A surface of alanines, prolines and exposed backbone gives an antibody few large side chains to grip, so it must find its hold through shape and hydrogen bonding. That was the problem posed by this site on an ArsR family DNA-binding transcriptional regulator from Verrucomicrobiae. All structures and binding outcomes here were predicted by computer, and none was measured.

Target sequence: MMVELSAFGKALSHPARIAILHFMADKGEVPCLDIVAAVPLSQPACSRHVAELTKVGLLVARPDGNHVFYRLERASLARFCEAMSATLHPKTPLPLASLPTS

Starting antibody Fv: VH: EVQLVESGGGVVQPGGSLRLSCAASGFTFSDYVMHWVRQAPGKGLEWVSVISINGYATYYADSVKGRFSISRDDSKNSLYLQMNSLRTEDTALYYCAKRSYYRDYERDTLYLALDVWGQGTTVTVSS VL: QSVLTQPPSASGTPGQRVTISCSGSSSIDDDYGINWYQQLPGTAPKLLIYSNNKRPSGVPDRFSGSKSGTSASLAISGLQSEDEADYYCAAILGNGKLVFGGGTKLTVL

Co-folded model of the target and the binder:
């Protein structure tokens, strides 16, 4: 999934979405209810934040029966970091092969 | 035994500062959203602040925003409330509270409530 | 200003049924509903009811809750002298902030 730099910026502009991403940074795949338990919001508010992150490709949803599981899309996060670096440091010689891909 | 113990209360003058602590035991502190709630003498409960499990999301009551700062140190199983620019209306018993969750797997829903409260620590702001 | 409105007091005699109301704005139609807390004199609050009508383990079944639209109710049947306490309804607002009602002082006559 390709997303513009501004779309990533909008997705990261809320503290709850940063908290969700940070919670998931050392996790594999988690059910939606684990994310709800991590943030200080109601479940409907949390679900809307998860949807915003999924929309831009920072999270990937996997339905499984009546549950949905989420994982962090690390390649999308790496592309965002590269885009920010390129914007701030034009012609910076950052070796792309050293960036996380999984 | 699940337990929360507040400390750090005291008497201060208006404009002063205090730092409240809440020591947690009997549960995995780092897994839970935590709250501060206060109660002025003879008055009802007033929510003060909340912090996410990793500390990145915090919210405050309008009456304390900009003056109070919630934080946590999971390595010490401790919750904190830094209170600056204190006012006489901040005089209250301050509770820390654990947000529990009750799962309904049939509806894929969490129900959220404050299930464990400390005994509170008293803050008196007087001139 | 409180989003949740409770009567400041209620009373009953032992054995009777007492109801405490909690009225809110449209903000309390959030999917999570209403929690109730009991505060015995000189003690910390205790969770009594969650999600409108559910009891945590250890809460007697003579305590019950209900919700219809923006109104919620706590009912206490078989009233006992130890039920004399302050009772608070609470909700998570649509913006995620927690709010308490003003509290109801229950007197057992």
């Amino acid at each position: 999934m390709m997303v513009e730099l501004s779309a990533f910026g909008k997705a990261l502009s809320h503290p709850a979405r940063i908290a969700i991403l940070h919670f998931m940074a050392d996790k594999g795949e988690v059910p939606c209810l684990d994310i709800v338990a991590a943030v200080p919001l109601s479940q409907p508010a949390c679900s809307r934040h998860v949807a915003e992150l999924t929309k831009v490709g920072l999270l990937v949803a996997r339905p499984d029966g009546n549950h949905v599981f989420y994982r962090l899309e690390r390649a999308s996060l790496a592309r965002f970091c590269e885009a920010m670096s390129a914007t701030l440091h034009p012609k910076t010689p950052l070796p792309l092969a050293s960036l996380p891909t999984s | 035994e699940v337990q929360l113990v507040e400390s750090g209360g005291g008497v201060v003058q208006p404009g002063g500062s205090l730092r409240l602590s809440c020591a947690a035991s009997g549960f995995t502190f780092s897994d839970y959203v935590m709250h501060w709630v206060r109660q002025a003498p003879g008055k009802g409960l007033e929510w003060v602040s909340v912090i996410s499990i990793n500390g990145y999301a915090t919210y405050y009551a309008d009456s304390v925003k900009g003056r109070f700062s919630i934080s946590r140190d999971d390595s010490k199983n401790s919750l904190y409330l830094q209170m600056n620019s204190l006012r006489t209306e901040d005089t209250a018993l301050y509770y820390c509270a654990k947000r529990s969750y009750y799962r309904d797997y049939e509806r894929d829903t969490l129900y959220l409530a404050l299930d464990v409260w400390g005994q509170g620590t008293t803050v008196t702001v007087s001139s | 200003q409180s989003v949740l409105t409770q009567p400041p007091s209620a009373s009953g005699t032992p054995g009777q049924r007492v109801t405490i109301s909690c009225s809110g704005s449209s903000s309390i139609d959030d999917d999570y509903g209403i929690n109730w807390y009991q505060q015995l004199p000189g003690t910390a609050p205790k969770l009594l009811i969650y999600s409108n009508n559910k009891r945590p383990s250890g809460v007697p079944d003579r305590f019950s809750g209900s919700k219809s639209g923006t109104s919620a109710s706590l009912a206490i049947s078989g009233l006992q002298s130890e039920d004399e306490a302050d009772y608070y309804c609470a909700a998570i607002l649509g913006n995620g902030k927690l709010v308490f009602g003003g509290g109801t002082k229950l007197t057992v006559l």

The site spanned helical stretches around Ala19 and Ala37, a loop from Val39 to Ser42, and His67 on a strand. Numbering is sequential along each chain. Antibody residues are marked heavy-chain or light-chain, and unmarked three-letter residues are the target's. The starting design served as the first lead.

## Mutant 1

The heavy-chain changes I53V+R99A shortened an isoleucine lying against Phe23 and Ala38 and removed an arginine hydrogen-bonded to the backbone of Val36, Ala37 and Val39. The mutant was predicted to bind worse and had no reliable pose. Alanine cannot supply those hydrogen bonds, a likely cost, though the changes were not separated.

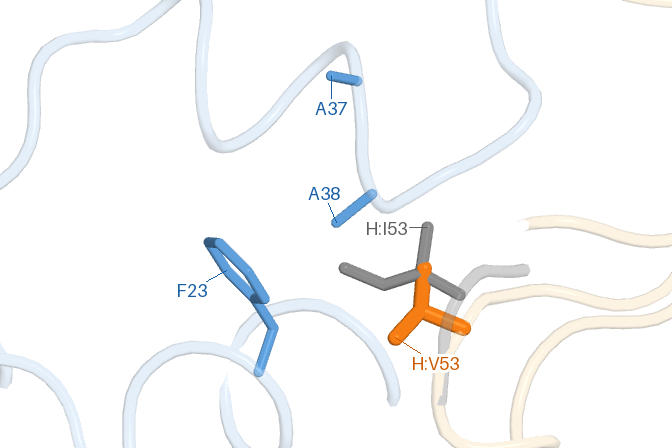
Heavy-chain I53V near Phe23, Ala37 and Ala38, with the old side chain gray, the new one orange and target residues blue, as in every close-up. These views use one predicted model apiece and draw its polar contacts as dashes; only those that persist from model to model count as bonds in the text.

## Mutant 2

Heavy-chain R99M+T109Y replaced the same arginine and a threonine that only grazed Leu33 and Gln43. Predicted binding was weaker, and the complex could not be modelled with confidence. Methionine is long but lacks arginine's hydrogen-bond donors, suggesting that reach alone was insufficient.

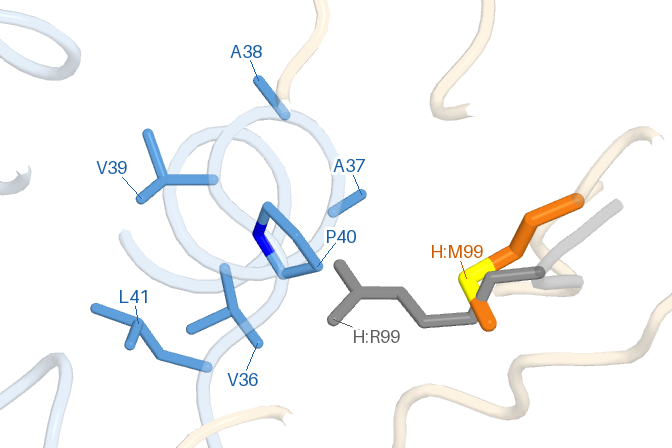
Heavy-chain R99M beside target residues Val36 through Leu41.

## Mutant 3

In heavy-chain V33F+V50W, aromatic rings replaced two valines that rested on Pro40, the first also touching Val39. Predicted affinity was far lower than the current lead's. No dependable pose emerged, perhaps because the space around Pro40 could not hold so much bulk.

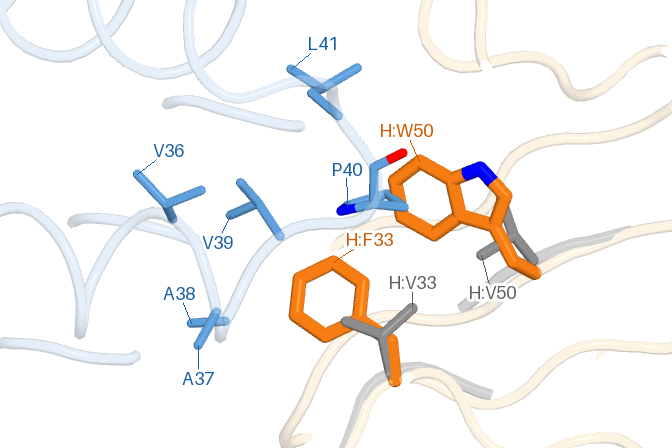
Heavy-chain V33F+V50W laid onto the earlier design's pose, beside Val36 through Leu41.

## Mutant 4

Heavy-chain L110F came with light-chain Y32R. The leucine had contacted Val36 and Ala37 and made a backbone hydrogen bond to Gln43, while the tyrosine lay against Ser42. This was expected to be a much weaker binder, and its placement was uncertain. The ring may have crowded the helix, or the added charge may have been unwelcome near Arg48.

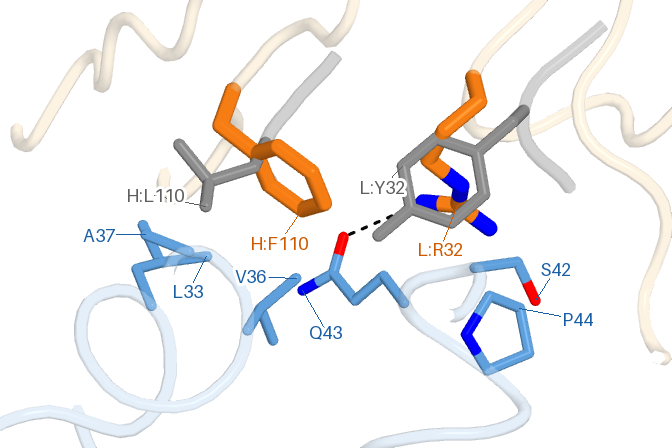
Heavy-chain L110F and light-chain Y32R with Val36, Ala37, Ser42 and Gln43.

## Mutant 5

Heavy-chain Y56R+R103M altered a tyrosine covering Ile18, Ala19 and His22 and an arginine salt-bridged to Asp34. The pair was predicted to diminish binding sharply, leaving no trustworthy pose. Losing the salt bridge and putting charge on a largely nonpolar patch were both plausible causes.

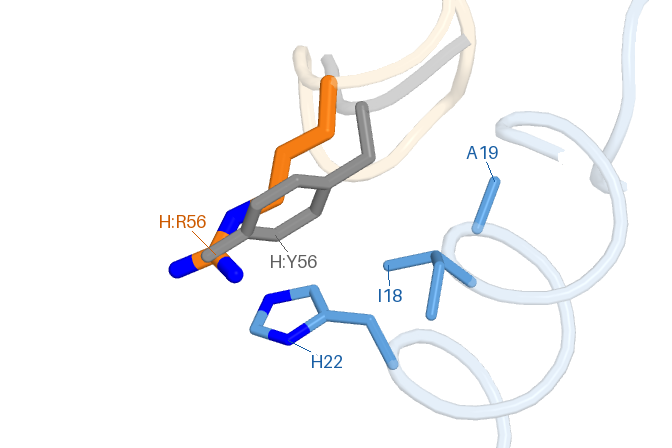
Heavy-chain Y56R next to Ile18, Ala19 and His22.

## Mutant 6

Heavy-chain T109E was paired with light-chain D31G. The threonine had skimmed Leu33 and Gln43, and the aspartate had touched Pro44. Predicted binding was much weaker, with no settled pose. Such modest contacts hardly explained it, though glycine may have loosened CDR-L1, or glutamate may have been repelled by Asp34.

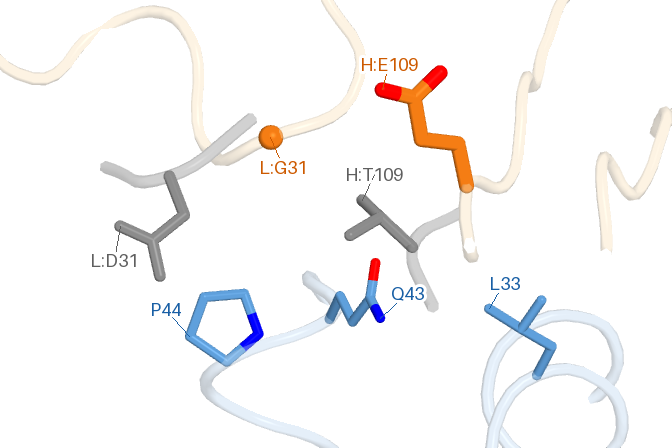
Heavy-chain T109E and light-chain D31G with Leu33, Gln43 and Pro44.

## Mutant 7

The single heavy-chain change Y59L exchanged a tyrosine that leaned on Pro40 and Leu41. The mutant was predicted to bind worse and could not be placed reliably. Aromatic rings stack well against proline, and leucine probably could not reproduce that flat face.

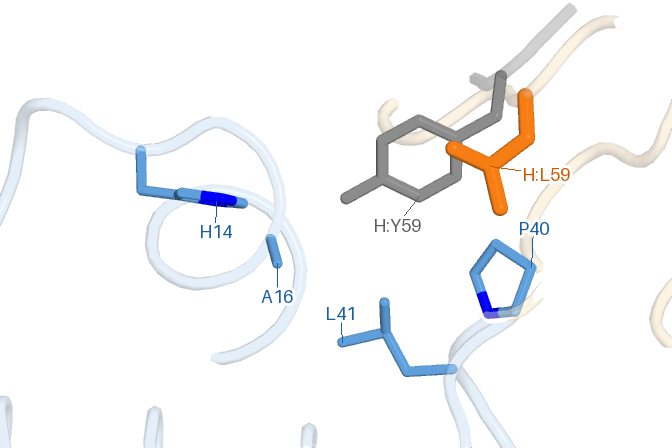
Heavy-chain Y59L with His14, Ala16, Pro40 and Leu41.

## Mutant 8

Heavy-chain S52F+N54G enlarged a serine that brushed Ala19, Ala38, Val39 and Pro40, and removed an asparagine hydrogen-bonded to His22 and the Ala19 backbone. Predicted affinity fell steeply, and no convincing pose remained. The ring probably lacked room, while glycine gave up the asparagine's side-chain bonding; either could have been responsible.

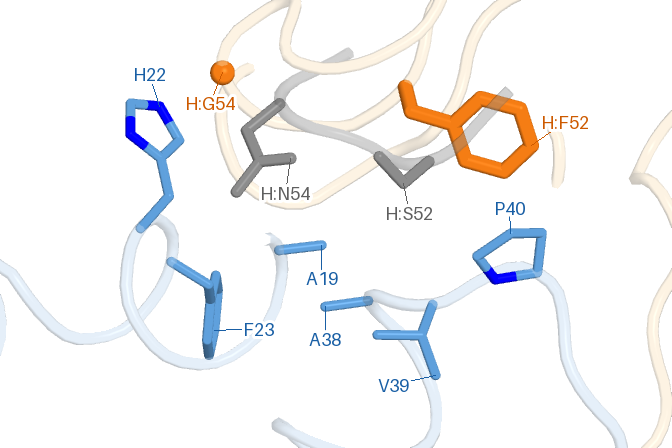
Heavy-chain S52F+N54G among Ala19, His22, Phe23, Ala38 and Pro40.

## Mutant 9

Heavy-chain A57L extended an alanine that touched Pro15 and Pro40. It was predicted to boost binding and became the current lead. Leucine kept both prolines and also reached Ala16 and Leu41, apparently filling nonpolar space that alanine had left open.

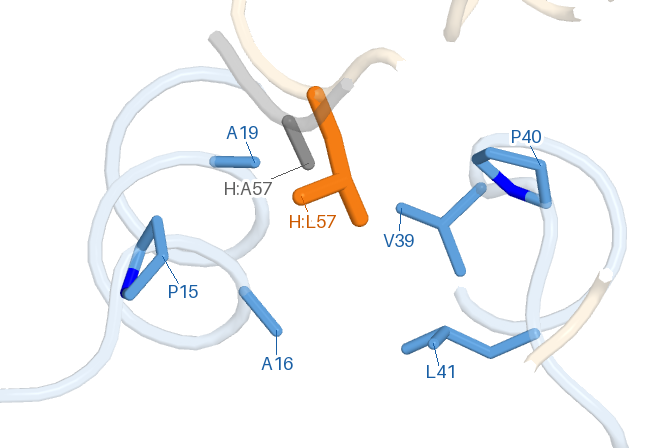
Heavy-chain A57L among Pro15, Ala16, Pro40 and Leu41.

## Mutant 10

Heavy-chain I53V+Y101H trimmed the isoleucine against Phe23 and Ala38 and replaced a tyrosine resting on Ala37. Predicted binding was much stronger, and both changes were carried forward. Valine kept the backbone-to-backbone hydrogen bond and packing with Ala38 but lost Phe23, while histidine stayed on Ala37. Heavy-chain Arg103 left Leu33, and light-chain Tyr32 lost a hydrogen bond to the Gln43 backbone. These contacts did not explain the gain, though the result pointed to R99A as the liability in mutant 1.

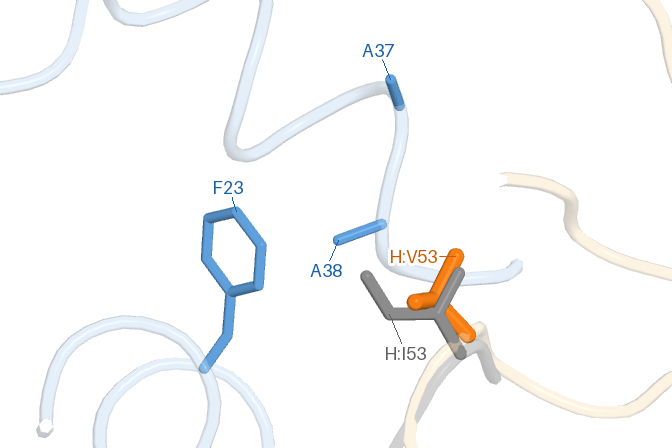
Heavy-chain I53V beside Phe23, Ala37 and Ala38.

## Mutant 11

Heavy-chain Y105T+T109L replaced a tyrosine that touched Leu33 and His67, with a backbone hydrogen bond to the latter, and the threonine skirting Leu33 and Gln43. Predicted affinity was about the same, so the current lead stayed. The hydrogen bond survived and the new leucine made little contact. Heavy-chain Arg103 and Leu110 picked up Leu33, perhaps offsetting the lost ring.

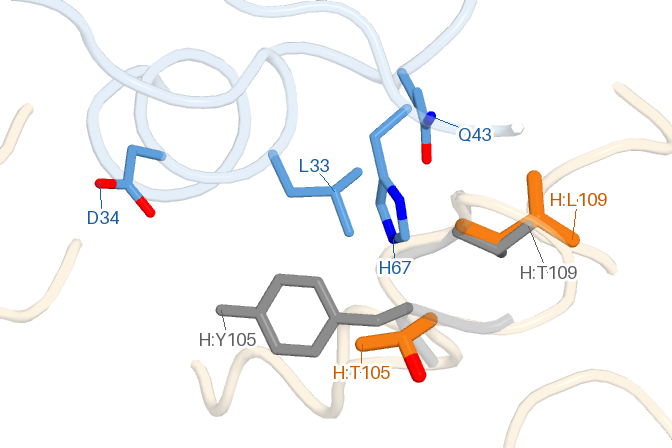
Heavy-chain Y105T+T109L with Leu33, Asp34, Gln43 and His67.

## Mutant 12

Light-chain G94N added a side chain where glycine had faintly touched Ser42 and Ala45. The mutant was predicted to bind about as well as the current lead and was not kept. Asparagine found no lasting partner, suggesting a peripheral position. Heavy-chain Asp108 gained contact with His67, while light-chain Tyr32 lost Pro44.

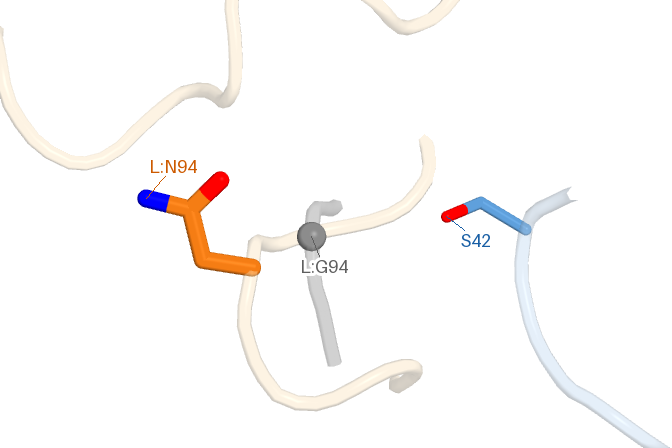
Light-chain G94N near Ser42.

## Mutant 13

Heavy-chain V53I+L57F restored isoleucine beside Ala38 and put a ring in place of the leucine, which in the current lead touched Pro15, Ala16, Ala19 and Pro40. This was expected to be a weaker binder and was set aside. Isoleucine regained Phe23 and phenylalanine kept the leucine's partners, but heavy-chain Tyr59 lost Leu41. The combined bulk may have shifted CDR-H2.

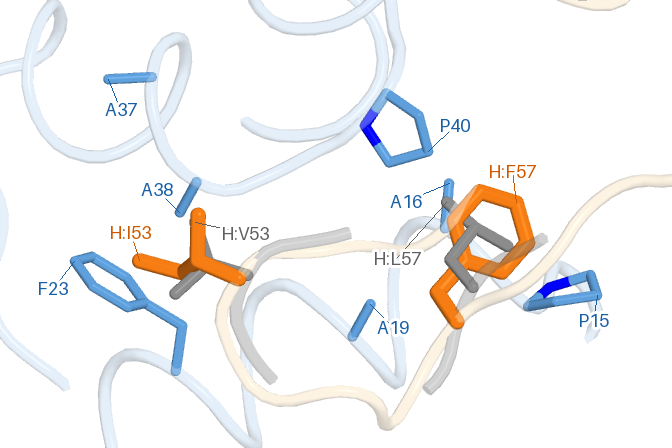
Heavy-chain V53I+L57F with Pro15, Ala16, Phe23, Ala38 and Pro40.

## Mutant 14

Heavy-chain V53N+R99Q changed the valine on Ala38 and the arginine bonded to the backbone of Val36, Ala37 and Val39. Predicted affinity was lower than the current lead's. Asparagine preserved the Ala38 contacts, but glutamine merely grazed Val39, and light-chain Tyr32 lost Pro44. As in mutants 1 and 2, the arginine's missing hydrogen bonds were the likeliest cause, since even a polar substitute did not restore them.

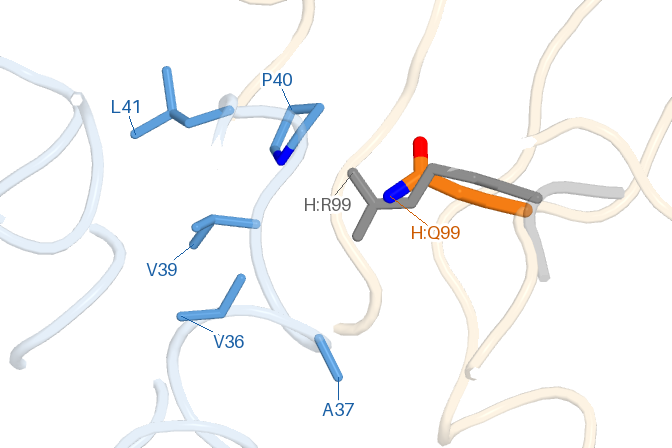
Heavy-chain R99Q with Val36, Ala37, Val39, Pro40 and Leu41.

## Mutant 15

Heavy-chain Y56L and light-chain Y32T replaced two tyrosines, the first now lying on Ile18 and Ala19, the second on Ser42 and Pro44. The mutant was predicted to bind better and took over as the current lead. Leucine settled against His22, threonine scarcely reached Ser42, and heavy-chain Asp108 gained contact with His67. Smaller, uncharged side chains may have eased the fit, but neither change could be credited alone.

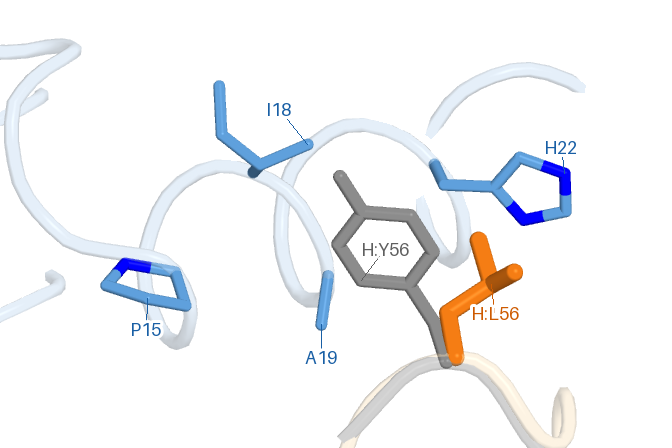
Heavy-chain Y56L with Pro15, Ile18, Ala19 and His22.

## Mutant 16

Heavy-chain Y105H+T109Y changed a tyrosine that by now only brushed His67 and the threonine at the edge of Leu33 and Gln43. Predicted binding was essentially unchanged, and the current lead was retained. Histidine stayed marginal, and the new tyrosine met Gln43 without evident benefit. That tolerance made R99M the likelier culprit in mutant 2.

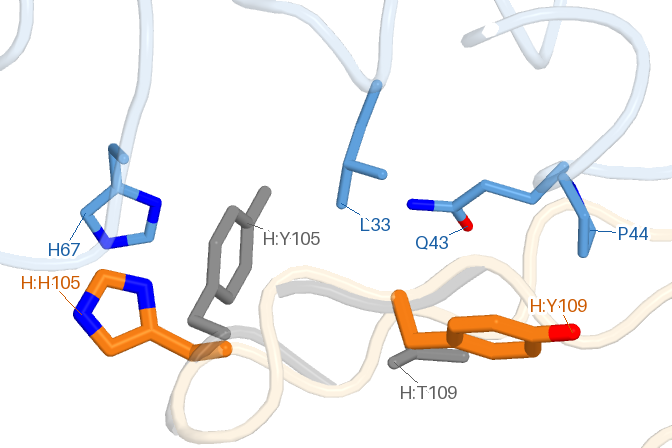
Heavy-chain Y105H+T109Y with Leu33, Gln43, Pro44 and His67.

## What the target wants

The best design was mutant 15, carrying heavy-chain I53V+Y56L+A57L+Y101H and light-chain Y32T. It was predicted to bind far better than the start, with a confidently modelled interface.

Final sequence: VH: EVQLVESGGGVVQPGGSLRLSCAASGFTFSDYVMHWVRQAPGKGLEWVSVISVNGLLTYYADSVKGRFSISRDDSKNSLYLQMNSLRTEDTALYYCAKRSHYRDYERDTLYLALDVWGQGTTVTVSS VL: QSVLTQPPSASGTPGQRVTISCSGSSSIDDDTGINWYQQLPGTAPKLLIYSNNKRPSGVPDRFSGSKSGTSASLAISGLQSEDEADYYCAAILGNGKLVFGGGTKLTVL

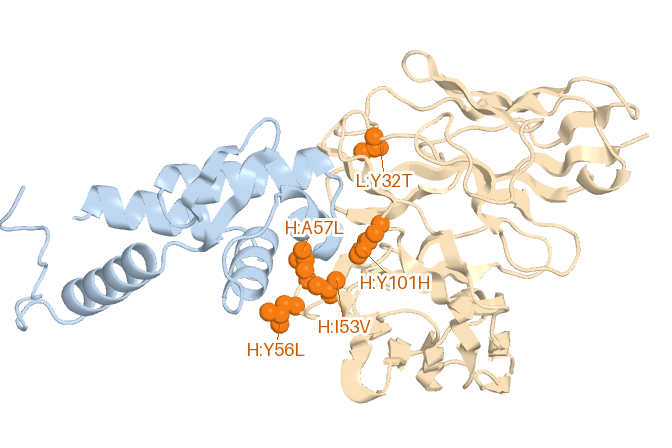
The final complex, with the target pale blue, the antibody pale orange and side chains that differ from the start as orange spheres.

The predictions favored a close nonpolar fit around Pro40: compact heavy-chain Val33, Val50 and Ser52, aromatic heavy-chain Tyr59, and heavy-chain Leu57 reaching across to Pro15, Ala16 and Ala19. Mid-sized side chains suited the neighboring helices, with heavy-chain Val53 on Phe23 and Ala38, Leu56 on His22, and His101 and Leu110 on Ala37.

Among polar contacts, they most consistently favored heavy-chain Arg99 bonding to the backbone of Val36, Ala37 and Val39. The final model also paired heavy-chain Asn54 with Ala19 and His22, heavy-chain Arg103 with Asp34, heavy-chain Asp108 with Gln43 and His67, and light-chain Asp30 with Arg48, though none was tested alone.

Heavy-chain positions 105 and 109 and light-chain position 94 tolerated uncharged substitutes without predicted gain. The predictions argued against replacing heavy-chain Arg99 or Tyr59 and against crowding Pro40 with more rings. More tentatively, since these changes came in pairs, they disfavored a ring at heavy-chain 110, glycine at heavy-chain 54 or light-chain 31, and new charges at heavy-chain 56 or 109 or light-chain 32.